Engineer: The target is the NTR domain of human secreted frizzled-related protein 3. The site is a mostly helical surface where lysines and arginines lie beside hydrophobic side chains.

The target sequence is: CKCKPIRATQKTYFRNNYNYVIRAKVKEIKTKCHDVTAVVEVKEILKSSLVNIPRDTVNLYTSSGCLCPPLNVNEEYIIMGYEDEERSRLLLVEGSIAEKWKDRLGKKVKRWDMKLRHLGL

The starting 64-residue minibinder is: QSRLARLREIYERVMARIRELREANRGLSKEEQGQIALKEYLYLMDKYGLDGVPDEIAEAEEAQ

Analyst: Every structure and outcome here comes from computation, and none is measured. The binder's first helix reaches target Lys115 and Leu119. Its second lays Leu38, Tyr41 and Leu42 around target Phe14, and its third offers acidic side chains to target Arg104, Lys108 and Arg111.

Engineer: If the binder carries Ile10 to Ala, does predicted binding get stronger?

Analyst: No, it is predicted to weaken sharply. Neither side chain at this first-helix position keeps a target contact, so direct contacts don't explain the loss. Alanine may support the binder's own fold less well.

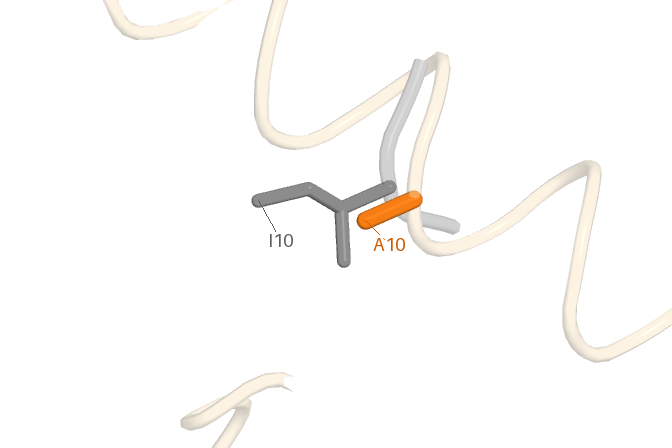
Binder Ile10 to Ala is shown with the old side chain gray and the new one orange; target residues, blue in close-ups, are too distant to appear here. Throughout, dashed lines are the polar contacts of just the one model drawn; the text follows the consensus of the predictions, so the two can differ.

Engineer: How does Glu59 to Asp rank against the running best?

Analyst: About level in predicted binding, so Glu59 stays. The shorter third-helix side chain loses its salt bridge to target Arg104 and only grazes Arg111. Keeping a negative charge near this basic patch may be enough.

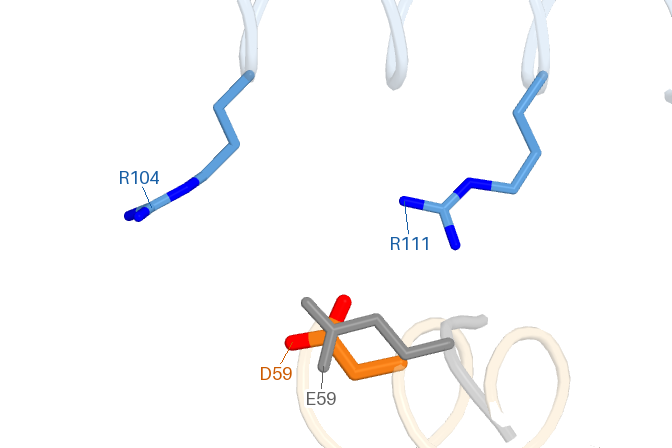
Binder Glu59 to Asp is shown with target Arg104 and Arg111.

Engineer: Does Leu42 to Ser give the target a stronger partner?

Analyst: No, a far weaker one is predicted. From the second helix, leucine rests against target Lys11 and Arg15, whose long carbon stems offer nonpolar surface. Small, polar serine probably cannot cover them, and the mutant has no reliable bound arrangement.

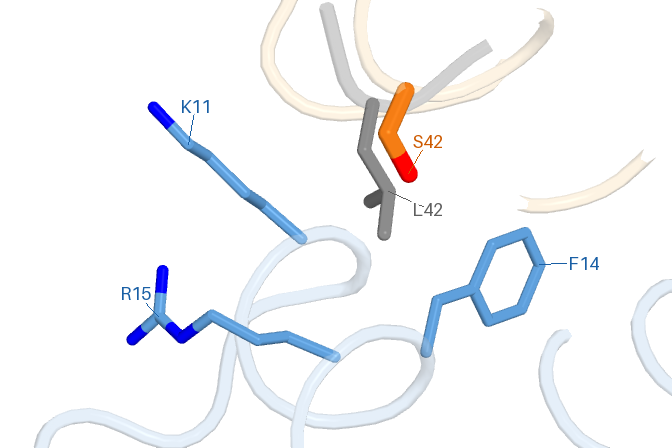
Binder Leu42 to Ser is shown with target Lys11, Phe14 and Arg15.

Engineer: Does the Leu42 to Asp mutant lose or gain affinity?

Analyst: It loses a great deal of predicted affinity. An acid might seem suited to target Lys11 and Arg15, but again the binder cannot be placed with confidence. Together with serine, this suggests that the position needs hydrophobic bulk.

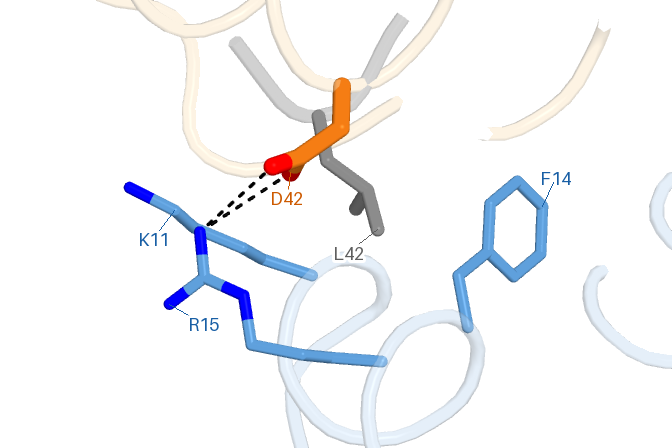
Binder Leu42 to Asp is shown with target Lys11, Phe14 and Arg15.

Engineer: With Gly34 to Ala, Ile36 to Tyr, Tyr41 to Leu and Leu42 to Asp, all in the second helix, does binding get stronger?

Analyst: No, modelled binding weakens greatly, and the binder shifts. Its Leu41 keeps target Phe14 but loses tyrosine's hydrogen bond to Gln10 and contact with Lys115 and Leu119. Binder Asp42 forms a salt bridge with target Lys11, Ala34 meets target Leu121, and Tyr36 makes no lasting contact. The changes at 41 and 42 are plausible causes, but their shares cannot be separated.

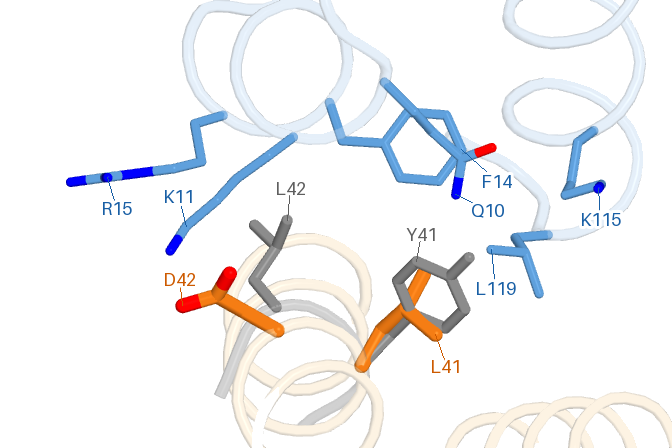
Binder Tyr41 to Leu and Leu42 to Asp are shown with target residues including Gln10, Lys11 and Phe14.

Engineer: Where does Leu50 to Gln rank against the running best?

Analyst: Far below it in predicted binding. Both versions of this loop residue merely brush target Lys11, so the contacts leave the drop unexplained. Leucine might steady the turn between the second and third helices.

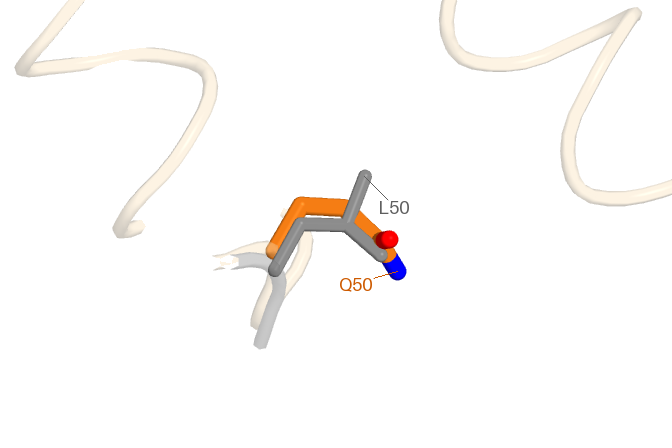
Binder Leu50 to Gln is shown, with no target residue near enough to draw.

Engineer: Does Arg22 to Asn make a stronger partner?

Analyst: No, an equivalent one is predicted, so the starting design remains the running best. Both first-helix side chains hydrogen-bond to the backbone of target Leu119. Asparagine also lies against target Gly120 and Leu121, without evident benefit.

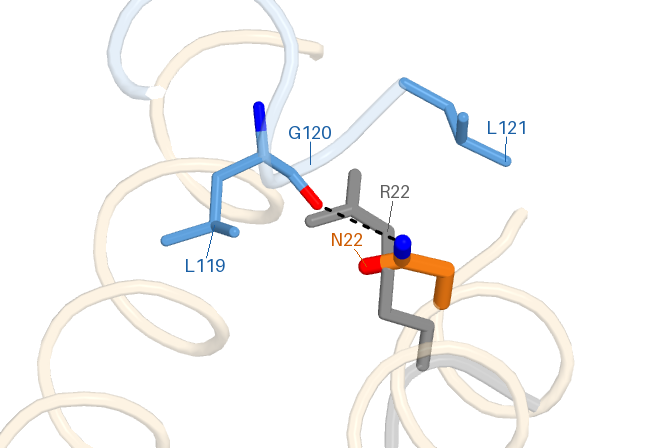
Binder Arg22 to Asn is shown with target Leu119, Gly120 and Leu121.

Engineer: Does Tyr11 to Gln lose or gain affinity?

Analyst: It gains slightly in predicted affinity and becomes the running best. This first-helix position gives up its hydrogen bond and packing with target Lys115. Meanwhile, binder Asp55 gains a salt bridge to target Arg111, a hydrogen bond to Trp112 and packing against Lys108, which may offset losses here and elsewhere.

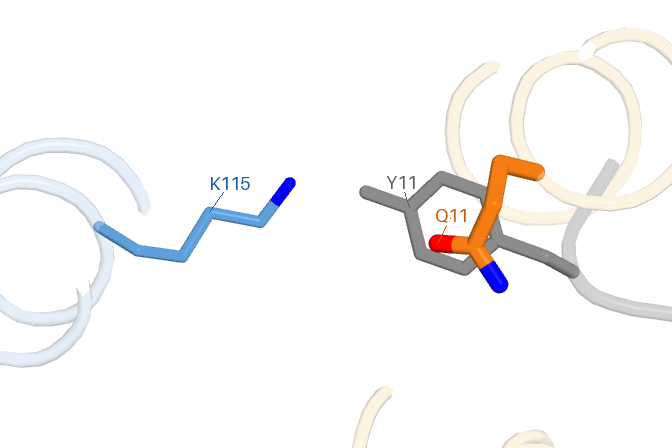
Binder Tyr11 to Gln is shown with target Lys115.

Engineer: If that binder carries Met15 to Leu, Tyr41 to Leu, Glu59 to Asp and Glu62 to Asp, does binding strengthen?

Analyst: No, it is expected to weaken greatly. The binder moves, and its shortened acids still find salt bridges, both reaching target Arg104. However, Leu15 loosens the first helix's contact with target Lys115, while Leu41 loses the bond to target Gln10 and only skims Phe14, Lys115 and Leu119. Losing the tyrosine is again a suspect, though it is not isolated.

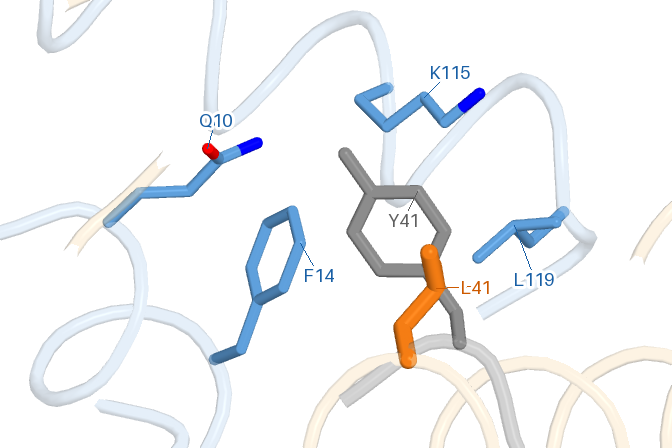
Binder Tyr41 to Leu is shown with target Gln10, Phe14, Lys115 and Leu119.

Engineer: How does Leu38 to Val rank against the running best?

Analyst: Above it in predicted binding, so it is carried forward with Gln11. Valine keeps target Phe14 and Leu116 and adds Leu119 and Leu121. Its compact, branched shape may let the second helix settle more snugly into this hydrophobic patch.

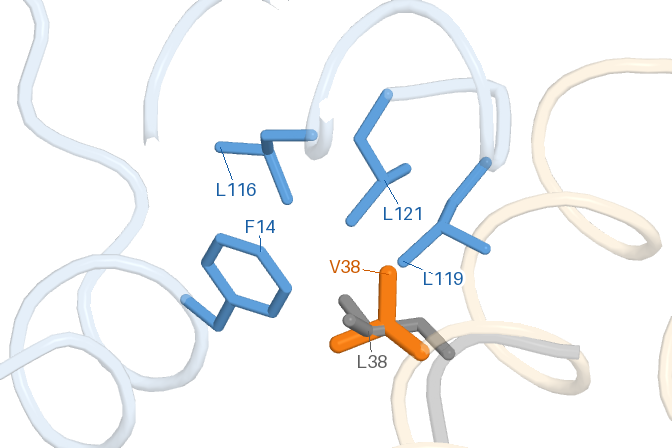
Binder Leu38 to Val is shown with target Phe14, Leu116, Leu119 and Leu121.

Engineer: Does Pro54 to Tyr give the target a stronger partner?

Analyst: No, a weaker one is predicted. Proline, early in the third helix, hardly reaches target Gln10, whereas tyrosine lies against Gln10, Arg111 and Lys115. Binder Met15 trades target Lys115 for Leu119. These contacts don't readily explain the decline, and touching more of the target guarantees no gain.

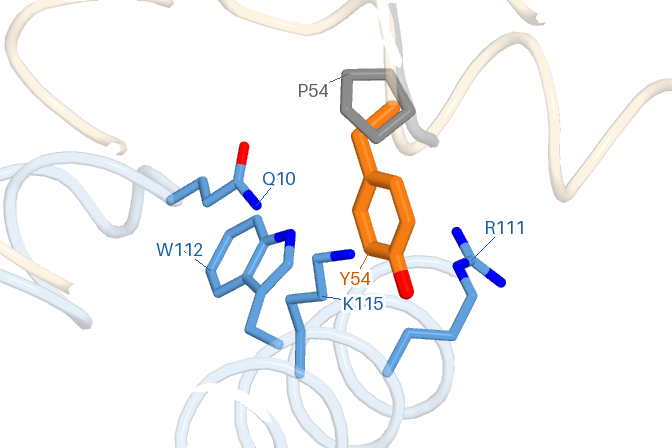
Binder Pro54 to Tyr is shown with target Gln10, Arg111, Trp112 and Lys115.

Engineer: Does a mutant with Glu9 to Pro, Gln11 to Tyr, Val38 to Leu and Gly49 to Asn lose or gain affinity?

Analyst: It loses predicted affinity. The binder repositions, and Leu38 holds target Phe14 and Leu121 but lacks valine's contact with Leu116 and Leu119. Binder Pro9, Tyr11 and the loop's Asn49 make no persistent target contact. Reversing the valine may cost something, and proline may strain the first helix.

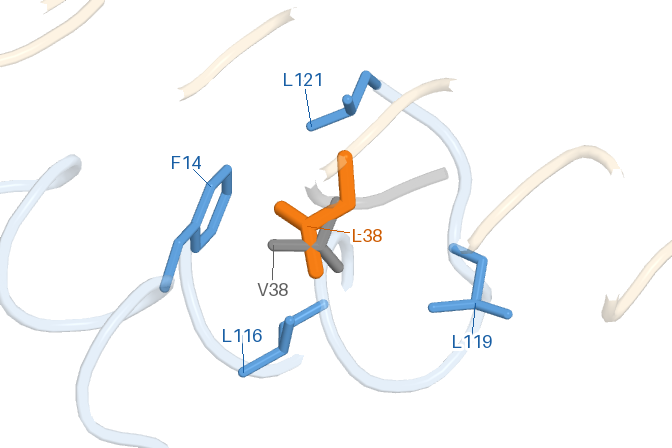
Binder Val38 to Leu is shown with target Phe14, Leu116, Leu119 and Leu121.

Engineer: With Met15 to Glu, Tyr41 to Gln, Pro54 to Trp and Glu59 to Gln, does binding get stronger?

Analyst: No, computed binding is far weaker. Binder Glu15 forms a salt bridge with target Lys115, which Trp54 also touches. But Gln41 loses target Gln10 and Lys115, and neutral Gln59 gives up the running best's salt bridges to target Arg104 and Arg111. Binder Glu62 loses its bridge too. Together, the losses seem to outweigh the additions.

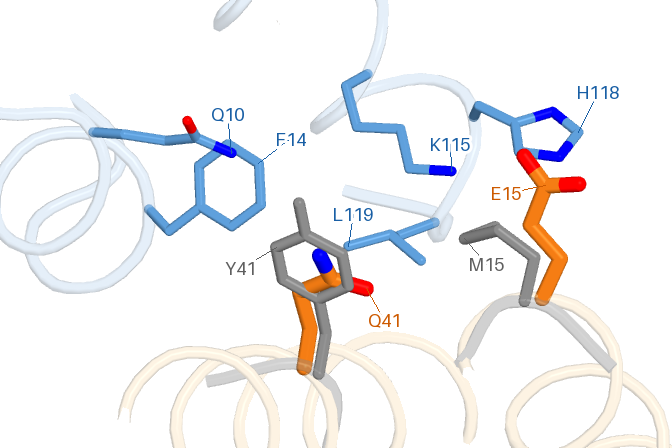
Binder Tyr41 to Gln and Met15 to Glu are shown with target residues including Gln10, Phe14 and Lys115.

Engineer: Where does the combination of Ala37 to Phe, Tyr41 to Phe, Ala58 to Glu and Glu59 to Thr rank?

Analyst: Below the running best in predicted binding. The binder sits differently, with Phe37 in the second helix against target Phe14 and Leu119. Binder Phe41 still meets target Gln10 and Phe14 but has no hydroxyl for the hydrogen bond. Positions 58 and 59 both let go of target Arg111, and 59 also of Arg104. No single mutation can be blamed.

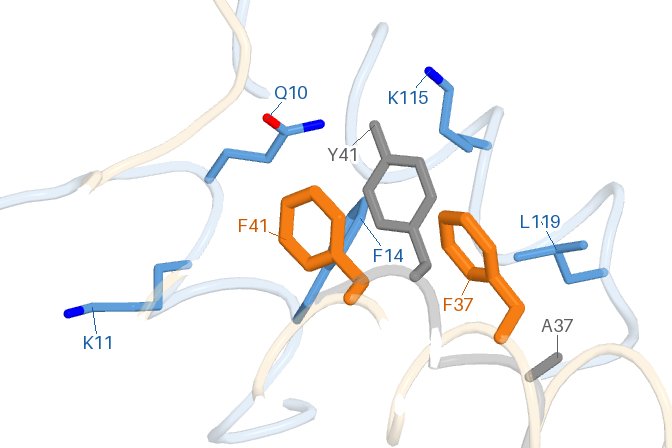
Binder Tyr41 to Phe and Ala37 to Phe are shown with target residues including Gln10, Phe14 and Leu119.

Engineer: Does Glu59 to Val alone make a stronger partner?

Analyst: No, a weaker one is predicted. Salt bridges to target Arg104 and Arg111 give way to faint contact. Since aspartate is tolerated in the starting design, the missing negative charge is a likely reason.

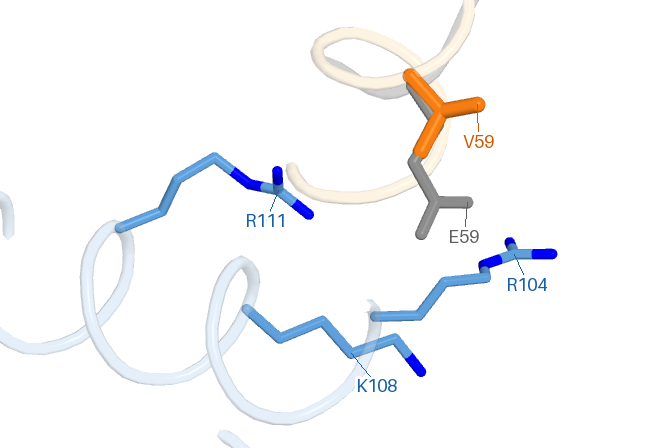
Binder Glu59 to Val is shown with target Arg104, Lys108 and Arg111.

Engineer: Does a mutant with Gln11 to Tyr, Glu31 to Arg, Pro54 to Tyr and Glu61 to Asp lose or gain affinity?

Analyst: It gains predicted affinity and becomes the running best. Binder Tyr11 recovers its hydrogen bond to target Lys115, and Tyr54 nestles against target Gln10, Arg111, Trp112 and Lys115. Arg31 in the second helix only brushes target Gly120 and Leu121, while position 61 in the third still has no stable contact. Tyr54 alone is unfavorable, so its neighbors may change its effect, but no mutation can take sole credit.

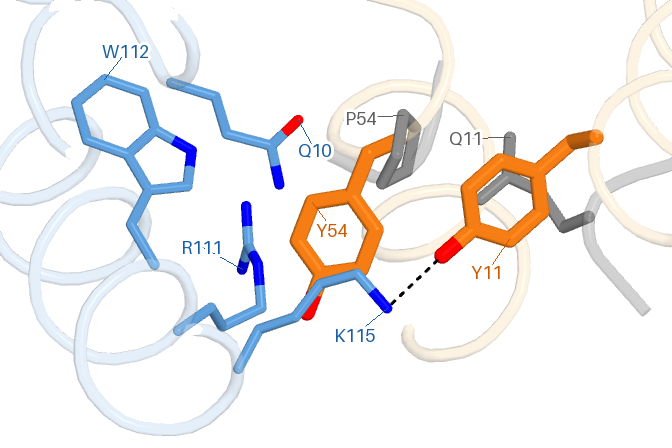
Binder Pro54 to Tyr and Gln11 to Tyr are shown with target Gln10, Arg111, Trp112 and Lys115.

Engineer: Which design is best overall?

Analyst: That one, with a confidently modelled interface and far better predicted binding than the start. Its net mutations are Glu31 to Arg, Leu38 to Val, Pro54 to Tyr and Glu61 to Asp.

Its sequence is: QSRLARLREIYERVMARIRELREANRGLSKREQGQIAVKEYLYLMDKYGLDGVYDEIAEADEAQ

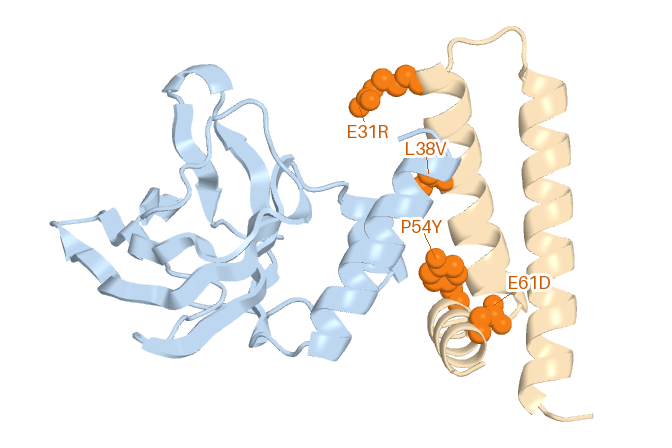
The final complex shows the target in pale blue and the binder in pale orange, with side chains that differ from the start as orange spheres.

Engineer: What does this target want from a binder?

Analyst: The predictions favor a hydrophobic center on the second helix. Compact Val38 fits among target Phe14, Leu116, Leu119 and Leu121, and Leu42 covers target Lys11, Phe14 and Arg15. Binder Tyr41 supplies a broad ring and a hydrogen bond to target Gln10. Every mutant replacing it fares worse, though each carries other mutations too.

They also favor acids facing the basic residues, with binder Asp46 at target Lys11, and Asp55, Glu59 and Glu62 around target Arg111 and Arg104. Binder position 22 suits a hydrogen-bond donor to the target backbone, and tyrosines at 11 and 54 are favored as part of the final combination.

They argue against small polar or acidic residues at binder position 42, removing the charge at 59, and treating binder Ile10 or Leu50 as free to change just because they make little or no contact with the target.